Biochemist: The target is a bacterial PAS domain-containing protein: MTQRPLELILARNLMSALSTPAFLVDEGGLLVFYNEAAGMLLGKRFEELGTVGPQEWGSLFGPFDENGEPIPYDELPLVTAVRGGRPAHAELTVRSTDGTHHEVEVSAFPIQTPHGSQGAIAVFWPTANGNGAEPA

The starting minibinder is: SPAELRRRVMARKPYVTLRVLRAQKAENERALENGGGDSEQTKEAIRRHIRLVEFLQAHGRARLARLQ

Structural biologist: Every structure and binding outcome here is a computer prediction, not a measurement.

Biochemist: What do the binder replacements T17S and V20F do together?

Structural biologist: Thr17 hydrogen-bonds to target Ser19 and Thr20, and Val20 rests against target Ala17 and Leu18. Computed binding goes down. The binder shifts, Ser17 has no steady partner, and Phe20 meets target Leu14 and Ala17. Either the lost hydrogen bonds or the added bulk could be responsible.

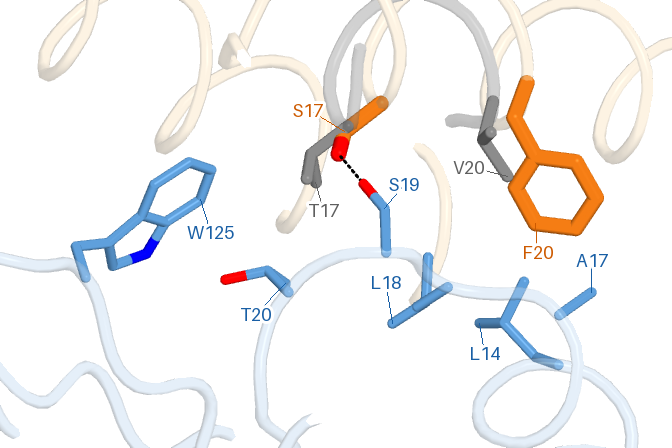
T17S and V20F near target Leu14, Ala17, Leu18, Ser19 and Thr20, with old side chains gray, new ones orange and target residues blue. These views use one predicted model apiece and draw its polar contacts as dashes; only those that persist from model to model count as bonds in the text.

Biochemist: What about A45H, again on the starting design?

Structural biologist: Ala45, in the binder's second helix, sits against target Leu6 and Glu7. Predicted affinity decreases sharply. No reliable binding arrangement emerges, which suggests there is little room for a ring.

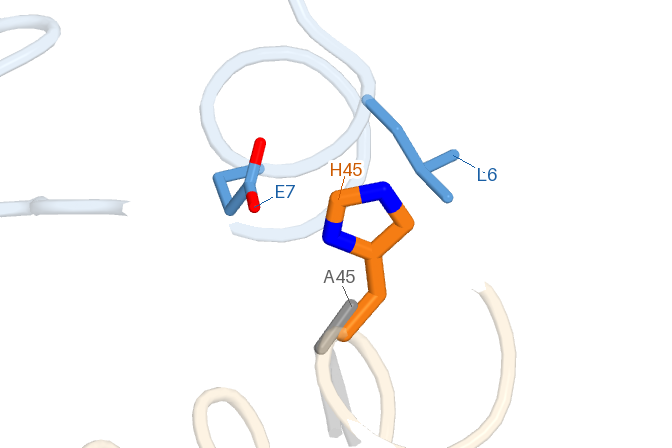
A45H beside target Leu6 and Glu7.

Biochemist: And R48F?

Structural biologist: Arg48 forms a salt bridge with target Glu7 and lies along Gln112, Thr113 and Pro114. This variant's computed binding goes down. Phe48 touches target Glu7, Phe109 and Ile111, and the binder moves, perhaps pushed into a poorer fit by the rigid ring.

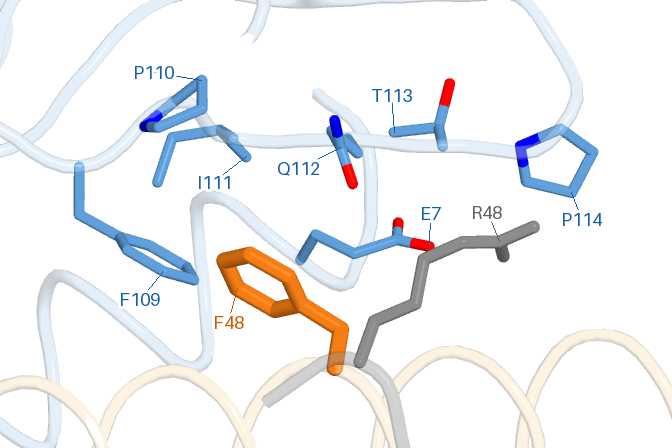
R48F with target Glu7 and Phe109 through Pro114.

Biochemist: How does R48V fare with R63L?

Structural biologist: Arg48 has those same partners, while Arg63 pairs with target Glu105, leans on Trp125 and hydrogen-bonds to the Pro126 backbone. There is a large decrease in predicted affinity, and the binder cannot be placed with confidence. Losing both salt bridges at once may be too costly.

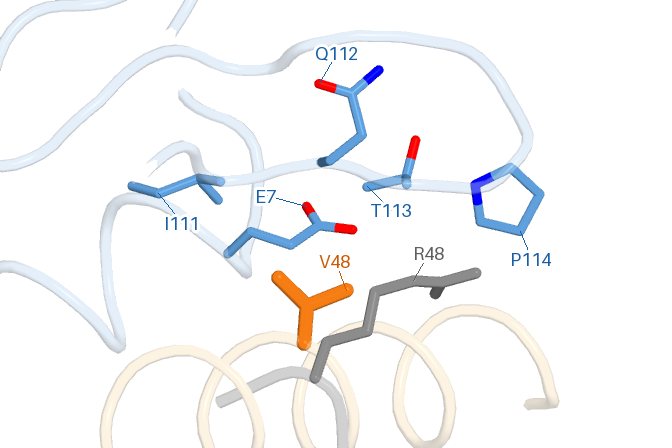
R48V with target Glu7 and Ile111 through Pro114.

Biochemist: What happens with H49F and R63W?

Structural biologist: His49 touches target Leu10 and Leu14, and Arg63 holds target Glu105, Trp125 and Pro126. Computed binding goes down, so the start remains the running best. Phe49 adds target Ala11, while Trp63 keeps Trp125 and Pro126 but loses Glu105. The missing charge pair is a plausible cause, though neither replacement is isolated.

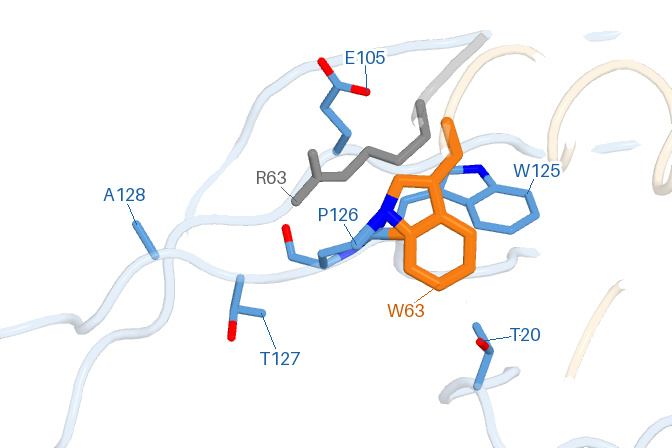
R63W near target Glu105, Trp125 and Pro126.

Biochemist: What does F55A do?

Structural biologist: Phe55 lies against target Phe109. Predicted affinity increases, making this variant the running best. Ala55 still reaches Phe109, so a methyl group seems sufficient, and the ring may have crowded it.

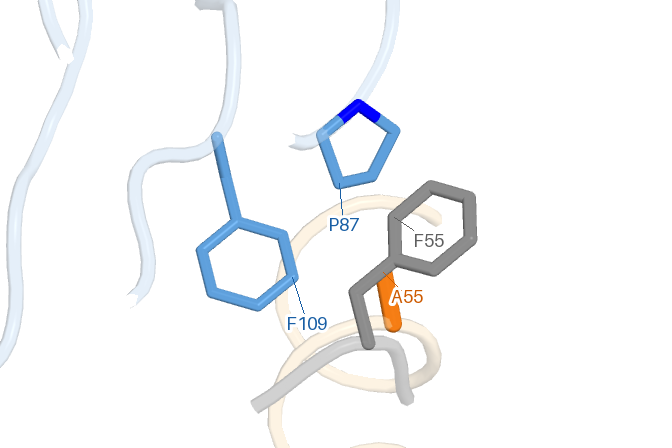
F55A beside target Pro87 and Phe109.

Biochemist: With Ala55 carried forward, what about R6V and L21V?

Structural biologist: In the first helix, Arg6 has no lasting target contact, whereas Leu21 covers target Leu14 and Leu18. Computed binding goes down steeply. Val6 also lacks a partner, and Val21 only grazes Leu18. Valine is probably too short for this hydrophobic patch, although R6V may contribute.

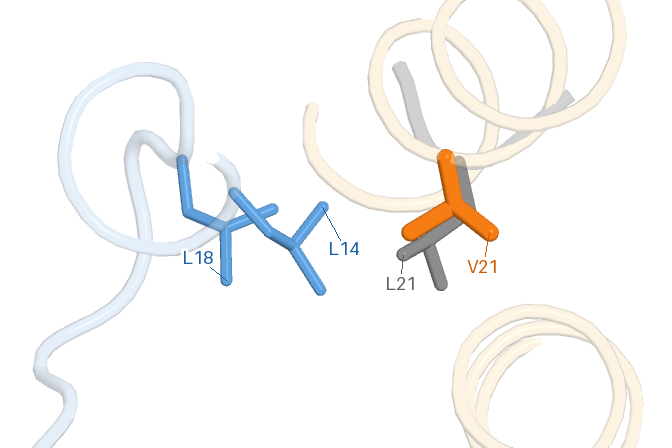
L21V with target Leu14 and Leu18.

Biochemist: And A45N with H59T?

Structural biologist: Ala45 adjoins target Leu6 and Glu7. His59 hydrogen-bonds to target Ser107 and Trp125 and touches His89 and Phe109. Predicted affinity decreases greatly. Asn45 keeps the same neighbors, but Thr59 retains only Ser107 and Phe109, without the hydrogen bonds. That loss, crowding at position 45, or both could explain it.

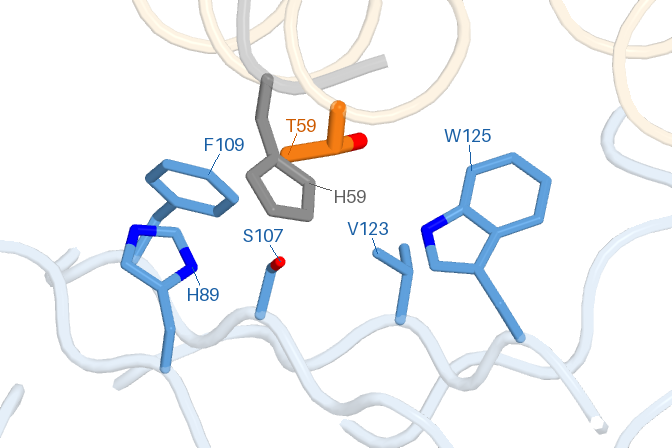
H59T among target His89, Ser107, Phe109 and Trp125.

Biochemist: What comes of R66L?

Structural biologist: Arg66, near the binder's end, makes a salt bridge to target Glu105. Computed binding is about unchanged, and the replacement is not kept. Leu66 finds no steady partner, but Arg63 may satisfy Glu105 well enough alone.

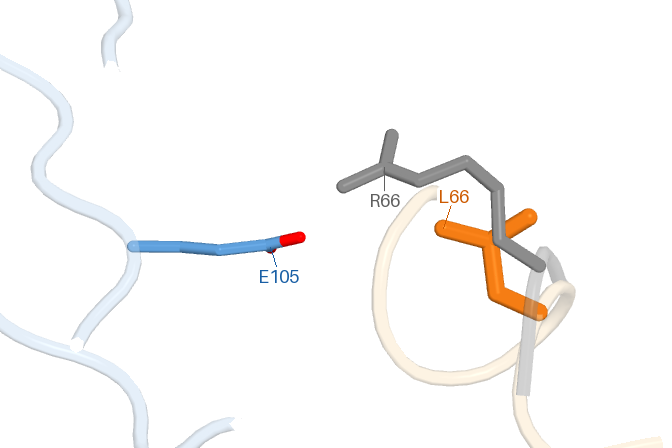
R66L near target Glu105.

Biochemist: How about T17I with R63H?

Structural biologist: In the running best, Thr17 hydrogen-bonds to target Thr20 and touches Trp125, while Arg63 engages target Glu105, Trp125 and Pro126. Predicted affinity holds roughly level, so neither replacement stays. Ile17 contacts both of threonine's partners. His63 keeps Trp125 and hydrogen-bonds to Glu105 and the Pro126 backbone, apparently preserving much of arginine's role.

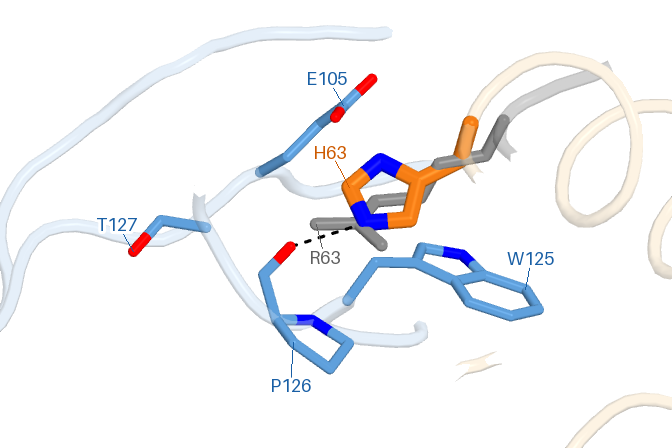
R63H with target Glu105, Trp125 and Pro126.

Biochemist: And R48S?

Structural biologist: Arg48 spans target Glu7 and the stretch from Gln112 to Pro114. Computed binding hardly moves, and the running best stands. Ser48 makes just a hydrogen bond to the Gln112 backbone, suggesting that this salt bridge is dispensable.

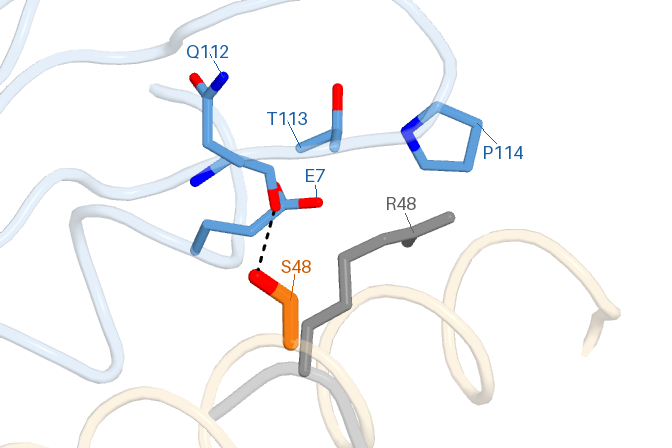
R48S beside target Glu7, Gln112, Thr113 and Pro114.

Biochemist: What about T17F with R48T?

Structural biologist: Thr17 contacts target Thr20 and Trp125, and Arg48 still pairs with target Glu7. Computed binding goes up, and both replacements join the running best. Phe17 lies across target Leu18, Thr20 and Trp125, while Thr48 touches Glu7. The binder shifts, moving its Leu52 from target Phe109 to Ile111. The new ring may bury more nonpolar surface, but the credit belongs to the pair.

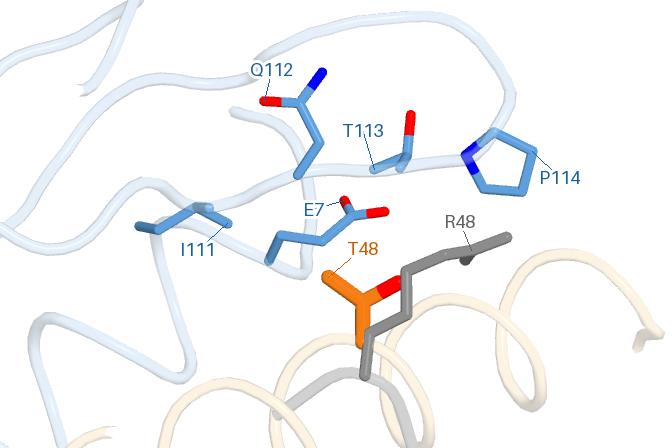
R48T near target Glu7 and Ile111 through Pro114.

Biochemist: What do P14V and Q24N do on that background?

Structural biologist: Pro14 touches target Trp125, and Gln24 touches target Leu14. Predicted affinity increases, so both replacements are carried forward. Val14 and Asn24 keep the same partners, so the contacts don't explain the gain. Removing a proline might steady the first helix.

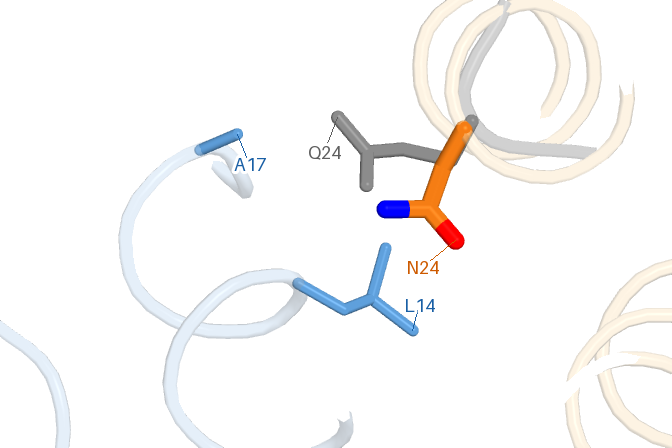
Q24N beside target Leu14 and Ala17.

Biochemist: How does V20L fare?

Structural biologist: Val20 sits on target Ala17 and Leu18. Computed binding stays much the same, and valine remains. Leu20 touches only Leu18, so the site seems to tolerate a somewhat longer aliphatic chain without rewarding it.

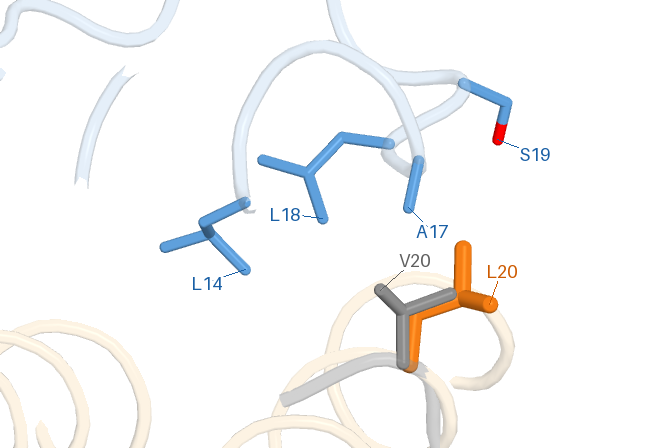
V20L near target Leu14, Ala17, Leu18 and Ser19.

Biochemist: And L5A?

Structural biologist: Leu5, early in the first helix, has no steady target contact. Predicted affinity shows no real change, and leucine stays. Ala5 is likewise off the interface, which probably explains the result, even though binder Arg6 gains hydrogen bonds to the backbone of target Thr127 and Ala128.

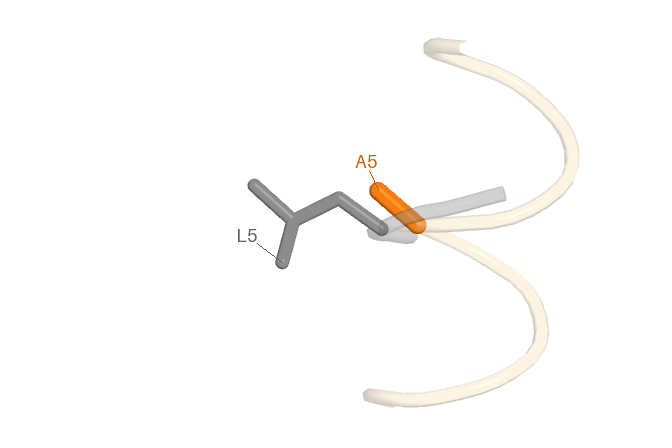
L5A, with no target residue close enough to draw.

Biochemist: What does A55L do?

Structural biologist: Ala55 touches target Phe109. Computed binding is essentially level, so alanine is retained. Leu55 only brushes target Pro87, Phe109 and Pro110, and its extra carbons appear to add little.

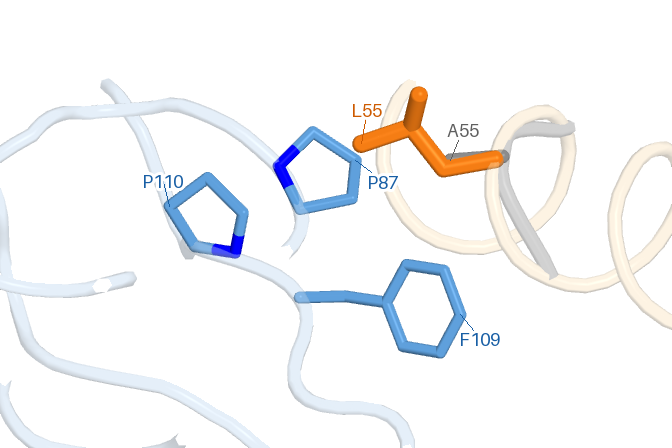
A55L beside target Pro87, Phe109 and Pro110.

Biochemist: Which design is best overall?

Structural biologist: The variant combining P14V, T17F, Q24N, R48T and F55A, whose predicted affinity is far above the start's and whose interface is modelled with confidence: SPAELRRRVMARKVYVFLRVLRANKAENERALENGGGDSEQTKEAIRTHIRLVEALQAHGRARLARLQ

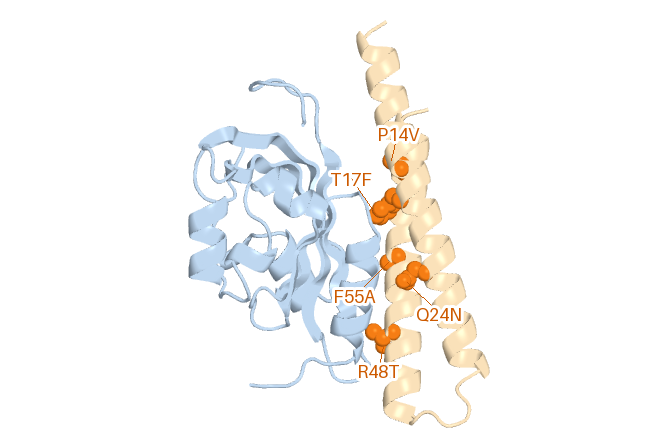
The final complex, with the target pale blue, the binder pale orange and side chains that differ from the start as orange spheres.

Biochemist: What does this target want from a binder?

Structural biologist: The predictions favor a largely hydrophobic face across both binder helices. On the first, Val14, Phe17, Val20 and Leu21 cover target Leu14, Ala17, Leu18, Thr20 and Trp125, with Asn24 alongside. On the second, His49 meets target Leu10 and Leu14, while Leu52 and Leu56 cover target Phe109, Ile111 and Ile121.

They also favor small side chains at binder positions 45, 48 and 55, although leucine is tolerated at 55. The polar contacts that look worth keeping are binder His59 to target Trp125, and arginine or perhaps histidine at 63 to target Glu105. The salt bridges from binder positions 48 and 66 each appear optional.

They disfavor rings at binder positions 45, 48 and 55. Less certainly, because those replacements come in pairs, they argue against a ring at 20, shortening Leu21 or His59, and a hydrophobic side chain at 63.